# Antibody Fv mutants against a Nostocales toluene monooxygenase

Target, toluene monooxygenase from Nostocales (possibly a single domain): MATIPLMAGFRGDFALILAFVENTDTMDVVAQKVAHHVIGKRLPSKKASMKVKHNERVLESHVTVAQANIQPQDYIEVFYDE

Starting Fv: VH: QVQLQESGPGLVKPSETLSLTCTVSGFSIKSYLWHWVRQAPGKGLEWLGVIFYKGNTSYNTPFTSRLTISVDTSKNQFSLKLSSVTAADTAVYYCARSRNGYFDHWGQGTLVTVSS VL: EIVLTQSPDFQSVTPKEKVTITCRASQSIGDYLHWYQQKPDQSPKLLIKHATTLESGIPSRFSGSGSGTDFTLTINSLEAEDAATYYCQQIFSLSLTFGQGTKLEIK

Predicted complex (target, then binder):
Amino acid sequence: MATIPLMAGFRGDFALILAFVENTDTMDVVAQKVAHHVIGKRLPSKKASMKVKHNERVLESHVTVAQANIQPQDYIEVFYDE
Amino acid sequence: QVQLQESGPGLVKPSETLSLTCTVSGFSIKSYLWHWVRQAPGKGLEWLGVIFYKGNTSYNTPFTSRLTISVDTSKNQFSLKLSSVTAADTAVYYCARSRNGYFDHWGQGTLVTVSS
Amino acid sequence: EIVLTQSPDFQSVTPKEKVTITCRASQSIGDYLHWYQQKPDQSPKLLIKHATTLESGIPSRFSGSGSGTDFTLTINSLEAEDAATYYCQQIFSLSLTFGQGTKLEIK
């Protein structure tokens, strides 16, 4: 029910994209939703897990949008954990 | 205190490129999101686009072929280039910052007139 | 593309009266709508966040309501200094569109 719009960038991509996430989504799910817009289109897939960065902090995979206090239209960066 | 200041030529000839710079002082451009908004004389506000300090952008659809927004973190500045201008591009241009999708700080605006 | 339609375009009002301005979205945007005030020759100023939350430093005579597609800005006891143009803005999409504006003028 609490769907929120986020501005997102995948590391290495040139675009800001809009990702719709649920406040109950974990960072793993958020990363997958962002990657859907970019991976296999502008950037290649990798066999590494993905991480989410918000406000200079890399968030743990199980942390939810609500737990991280991520607000509508906040910026997040998604990247492969290499 | 955060301050935003637009600068650039006030007169641009038709078909040329409109070029503006926003200088940010009192805060680092490496946080928040940075926007350009314009207002034609006597008209409403029109959002043009946004940039993140690492260079990621999003543009309002009518402008995607003509608009480039860029950032120079070493100067704490971001810029606008709007190509192939016409009289319809005459407006006051504002830079603004946002977090959470609302603009909490605006520049004073600069009038750019497109005329022969 | 989300279109915001404000009503009325213009209103001439008397001090101390209650003023209501509406904003209608072309699709549901939840509560992801902001209100701005712009006085002549000035930059816009944020009034209301997320449809209902008053921005710090804004007088309590301003209030916002609504969700989904229909939103209202209310000025409960108009002051002369409130003569300005008011804009709604949606933040549900990447294109952060504004309504066309509502100009308030004091009689």

The site covered target strands carrying P5, M7, I17, L18, Y75 and E77, along with loops around R11 to L16, N55, and Q71 to D74. In the starting design, heavy-chain CDR-H2 lay along target D13 to L16, CDR-H3 reached target N55 and D74, and the light-chain loops rested on target P5, M7 and their neighbours.

Residues are numbered sequentially along each chain, not by an antibody scheme. All structures and binding outcomes here were computed by a prediction model, not measured. Each mutant was made from the current lead, initially the starting Fv, and compared with it.

## CDR-H3 and CDR-L1

Heavy-chain G101->N gave a large predicted loss. The glycine had only grazed target P72 and Q73, and the mutant could not be placed reliably on the target. There may be too little room beside this target loop for a side chain.

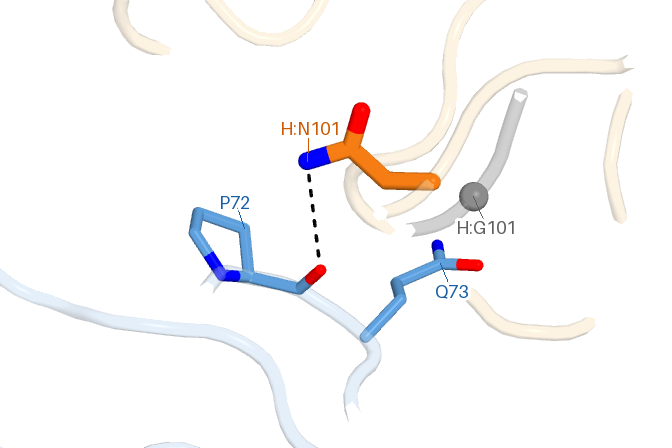
Heavy-chain G101->N near target P72 and Q73, with the old residue in gray, the new one in orange and target residues in blue. In every panel, a dashed line is a polar contact in that particular model; the text follows the consensus of the predictions, so the two can differ.

Light-chain Y32->P came out far behind in the prediction. The tyrosine had lain against target P5 and P72 and hydrogen bonded to the backbone of target T3. No dependable binding mode emerged with proline, which lacks both the aromatic ring and the hydroxyl and may also distort CDR-L1.

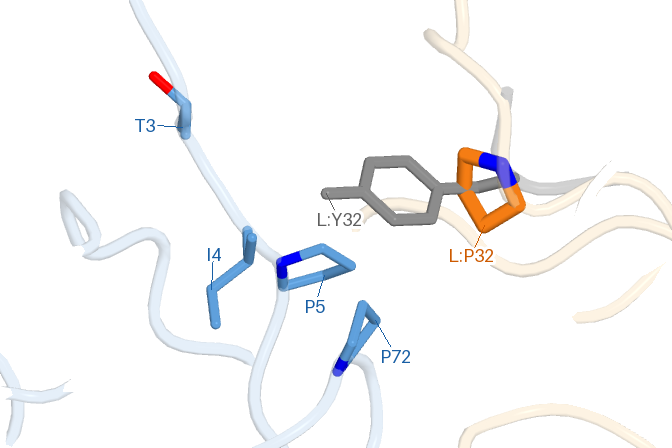
Light-chain Y32->P, overlaid on the earlier design's pose, with target T3, I4, P5 and P72.

With heavy-chain R99->M, the predicted loss was large. The arginine had hydrogen bonded to target N55, whereas the mutant's placement was uncertain. Methionine is also long and flexible, which suggests that arginine's charged, polar tip was what mattered.

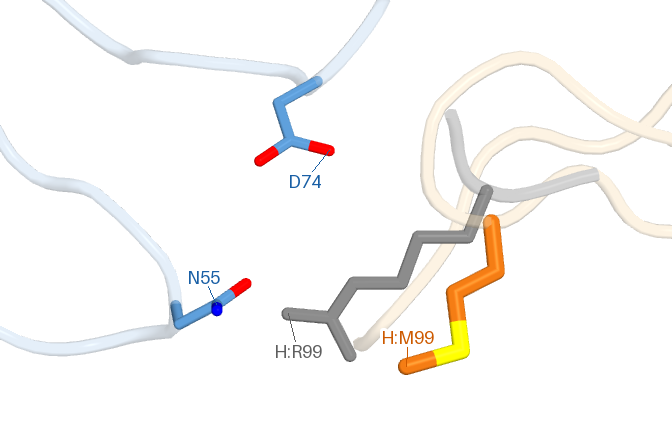
Heavy-chain R99->M beside target N55 and D74.

Heavy-chain R99->P also fell far behind in the prediction, with no convincing complex. Proline cannot supply the side-chain hydrogen bond to target N55, and its ring may have constrained CDR-H3 as well.

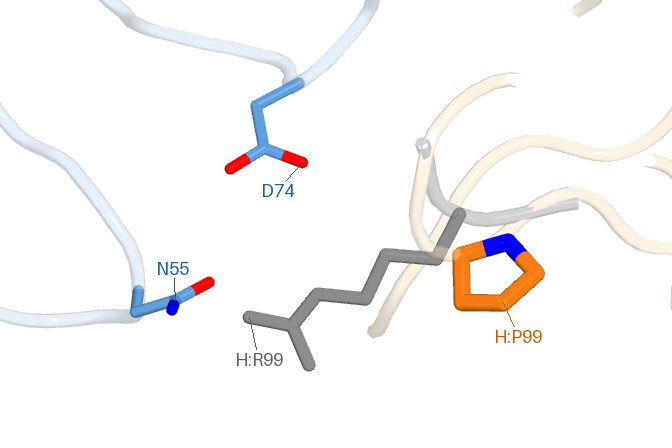
Heavy-chain R99->P, superimposed on the earlier design's pose, with target N55 and D74.

## CDR-H2 and the target loop around D13

Heavy-chain N56->F produced a large predicted loss. The asparagine had hydrogen bonded to the backbone of target D13 and A15 while resting against A15 and L16. The mutant had no well-defined pose, plausibly because a bulky nonpolar ring offers those backbone groups no partner.

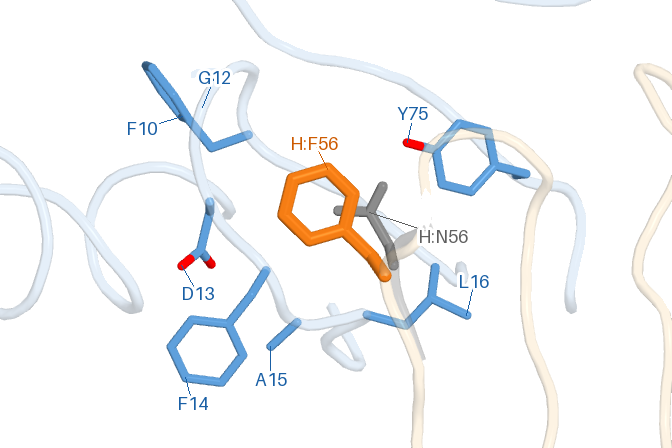
Heavy-chain N56->F, overlaid on the earlier design's pose, with target F10, G12 to L16 and Y75.

Heavy-chain N56->H came out ahead in the prediction and became the current lead. The histidine nestled against target G9, F14, A15 and L16, and hydrogen bonded to target Y75 and the backbone of F10 and D13. Its compact ring can both donate and accept hydrogen bonds, so it appeared to preserve asparagine's polar role while covering more surface.

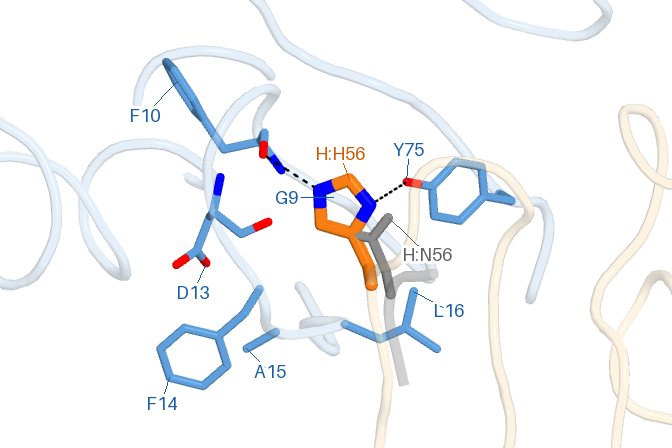
Heavy-chain N56->H among target G9, F10, D13 to L16 and Y75.

Heavy-chain H56->I led to a large predicted loss and an unreliable pose. Isoleucine offers surface for packing, but its branched hydrocarbon side chain can make none of histidine's hydrogen bonds. Hydrophobic contact alone seemed insufficient here.

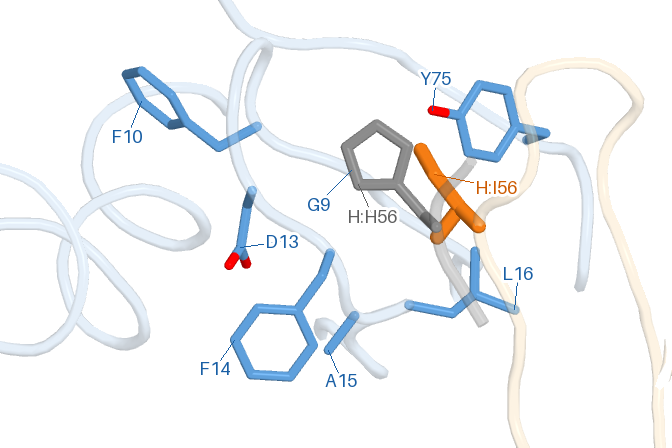
Heavy-chain H56->I with target G9, F10, D13 to L16 and Y75.

## Heavy-chain contacts around target N55, D74 and Y75

The heavy-chain R99->F mutant finished far behind the current lead in the prediction and could not be positioned with confidence. Like methionine and proline, phenylalanine cannot replace the hydrogen bond to target N55. Three different shapes had fared alike, pointing to a need for arginine's polarity or charge.

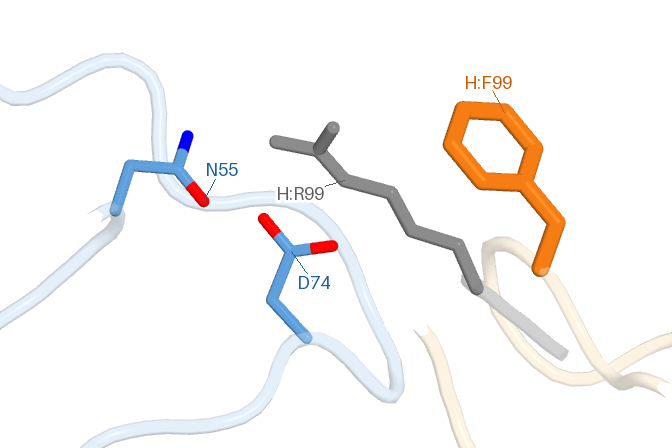
Heavy-chain R99->F beside target N55 and D74.

Heavy-chain L33->N brought a large predicted loss. The leucine had sat against target M7 and Y75, and no trustworthy pose remained without it. Asparagine is similar in size but polar, so it was probably a poor match for this methionine and aromatic surface.

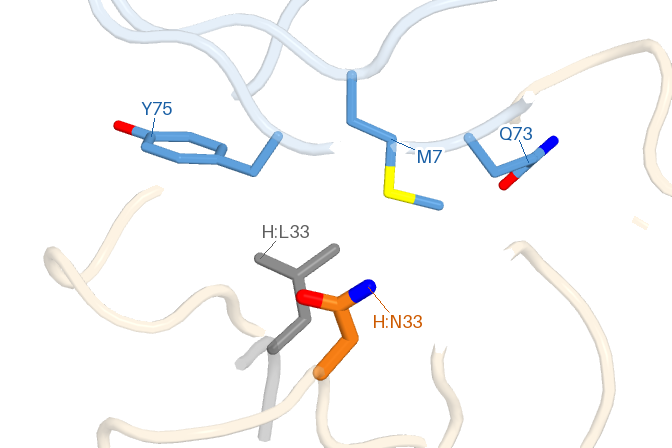
Heavy-chain L33->N with target M7, Q73 and Y75.

Heavy-chain N100->S gave a predicted gain and was carried forward with H56. The asparagine had hydrogen bonded to target D74 and the backbone of P72, and serine kept only the D74 bond. The contacts alone did not explain the gain, though a smaller residue may make that bond with less strain.

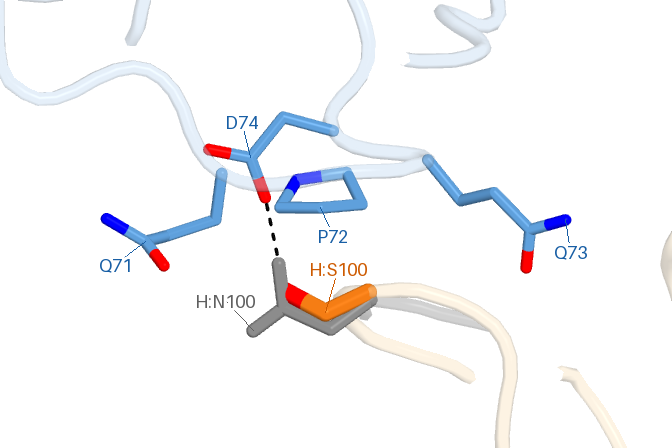
Heavy-chain N100->S beside target Q71 to D74.

Next door, heavy-chain G101->S came out far behind in the prediction. The glycine had made only slight contact with target Q73, yet the mutant had no reliable pose. Since serine fared as asparagine had, the position probably needs either glycine's minimal size or its unusual backbone freedom.

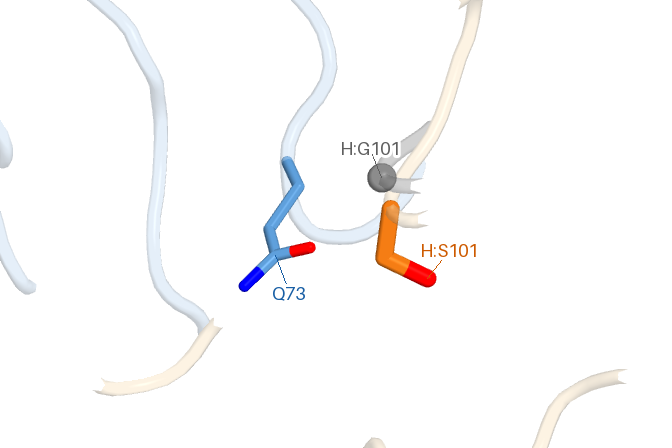
Heavy-chain G101->S, superimposed on the earlier design's pose, with target Q73.

Heavy-chain F52->D produced a large predicted gain and joined H56 and S100 in the current lead. Phenylalanine had simply leaned on target Y75, while aspartate kept that contact and added a hydrogen bond, as suits a carboxylate beside a tyrosine hydroxyl. Elsewhere, heavy-chain S31 gained a hydrogen bond to target E56, and heavy-chain Y53 gained both packing and a hydrogen bond with target E77. Removing the bulky ring may have let both binder loops settle closer to the target.

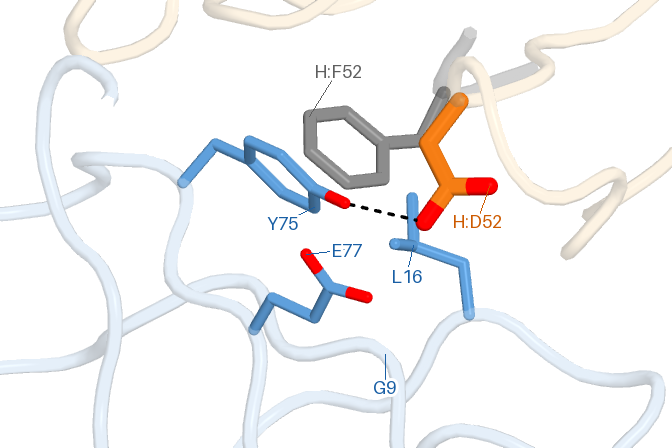
Heavy-chain F52->D with target G9, L16, Y75 and E77.

Heavy-chain S100->H came out about level in the prediction, so serine stayed. Histidine retained the hydrogen bond to target D74 and added contact with Q71. All three residues seen at this position bonded to D74, and extra bulk brought no apparent benefit.

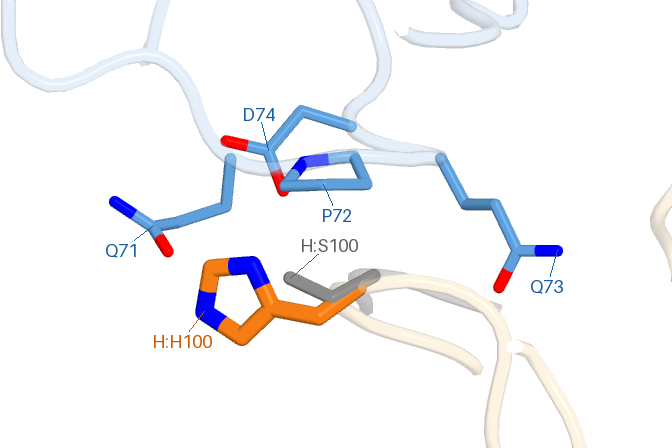
Heavy-chain S100->H beside target Q71 to D74.

## CDR-H1 and CDR-H2

Heavy-chain S28->I left predicted binding essentially unchanged and was not kept. The serine had only brushed target E56, and isoleucine made no consistent contact, although heavy-chain K30 now touched E56. The position seemed too peripheral to matter much.

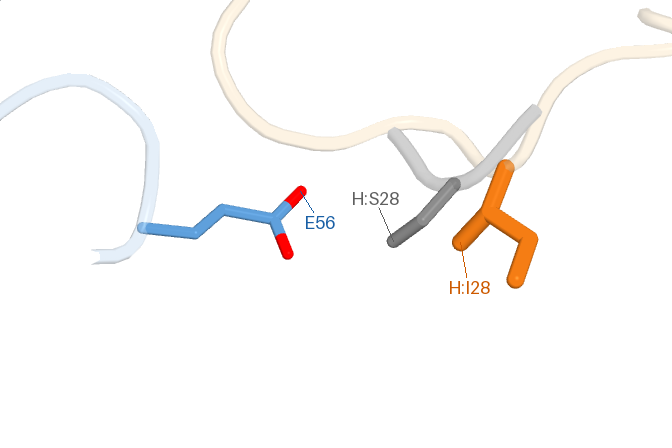
Heavy-chain S28->I near target E56.

For heavy-chain H56->R, the result was a predicted loss. In the current lead, histidine lay against target G9, F10 and D13 to L16, and hydrogen bonded to the backbone of F10 and D13. Arginine kept the F10 bond and added a hydrogen bond to target Y75 and a salt bridge with E77, while heavy-chain D52 picked up contact with target L16. However, the bond to target D13 and the packing against F10 disappeared. A close fit to the loop was apparently worth more than the new charge pair.

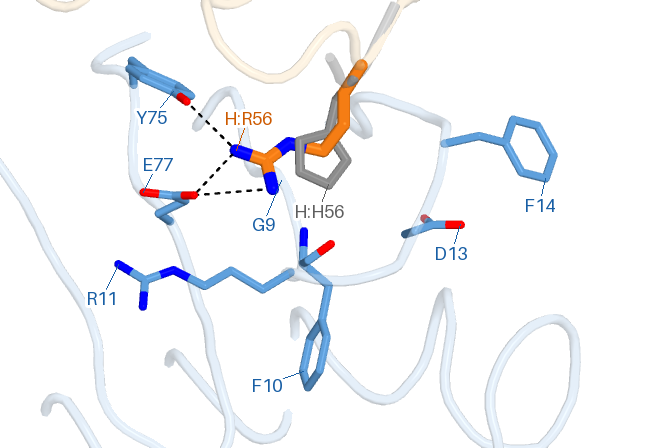
Heavy-chain H56->R among target G9 to R11, D13, F14, Y75 and E77.

Heavy-chain H56->Y fell far behind in the prediction, leaving the pose uncertain. Tyrosine can hydrogen bond, but only from the far end of a larger ring. Like phenylalanine, it was probably too big to sit where histidine met the target backbone.

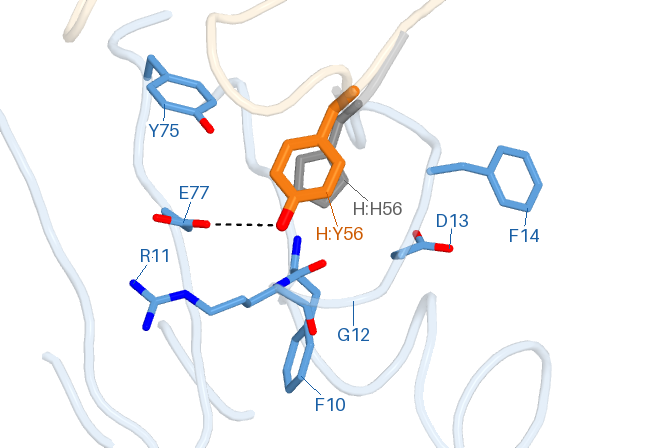
Heavy-chain H56->Y, overlaid on the earlier design's pose, with target F10 to F14, Y75 and E77.

Heavy-chain F27->R made no appreciable difference to the prediction and was not carried forward. Neither residue held a stable contact with the target, so the added positive charge apparently found no partner there.

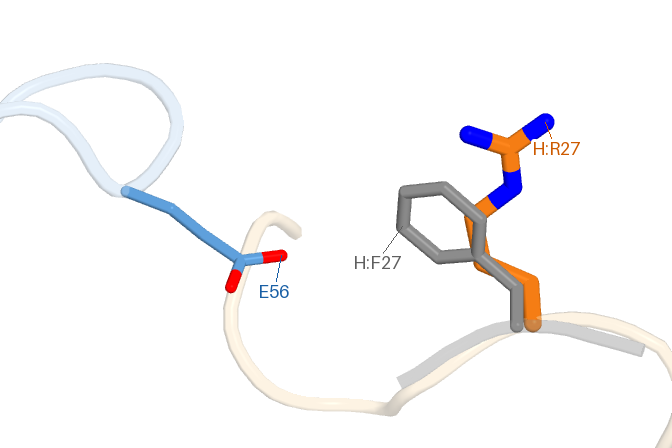
Heavy-chain F27->R shown with target E56.

Heavy-chain S31->H roughly tied with the current lead in the prediction, and serine was retained. Both residues touched target E56 and hydrogen bonded to it, suggesting that this spot accepts polar side chains of different sizes.

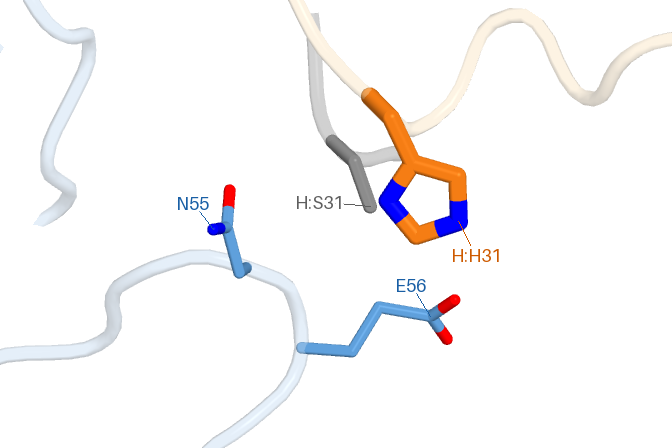
Heavy-chain S31->H beside target N55 and E56.

## The whole interface

The best design carried heavy-chain N56->H, N100->S and F52->D. It came out far ahead of the starting Fv in the prediction, with a confidently modelled interface.

Final Fv: VH: QVQLQESGPGLVKPSETLSLTCTVSGFSIKSYLWHWVRQAPGKGLEWLGVIDYKGHTSYNTPFTSRLTISVDTSKNQFSLKLSSVTAADTAVYYCARSRSGYFDHWGQGTLVTVSS VL: EIVLTQSPDFQSVTPKEKVTITCRASQSIGDYLHWYQQKPDQSPKLLIKHATTLESGIPSRFSGSGSGTDFTLTINSLEAEDAATYYCQQIFSLSLTFGQGTKLEIK

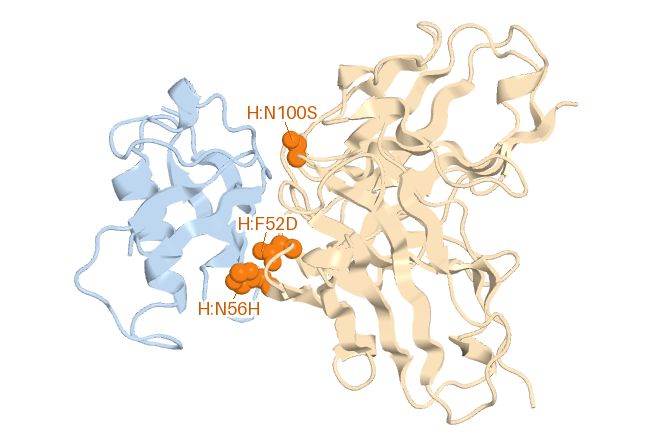
The final complex, with the target in pale blue, the Fv in pale orange and side chains that differ from the start as orange spheres.

## What the predictions favored at this site

The predictions favored compact polar side chains in CDR-H2. At heavy-chain 56, histidine best combined packing with hydrogen bonds to the target backbone, next to the backbone pairing of heavy-chain T57 with target F14 and L16. At heavy-chain 52, aspartate was much preferred to phenylalanine opposite target Y75. Heavy-chain 100 and 31 each took serine or histidine as a hydrogen-bond partner, for target D74 and E56 respectively.

On the nonpolar surfaces, the predictions favored keeping heavy-chain L33 against target M7, L16 and Y75, and light-chain Y32 against target P5 and P72. Heavy-chain V50 and light-chain L94 added hydrophobic contact but were never varied. In CDR-H3, heavy-chain G101 and R99 were best left alone, even though neither was among the final design's main contacts.

Edits at peripheral heavy-chain 27 and 28 offered no predicted benefit. The changes to avoid, by these predictions, were proline at light-chain 32 and, on the heavy-chain side, a side chain at 101, a nonpolar residue at 99, a polar one such as asparagine at 33, and a nonpolar or oversized one at 56.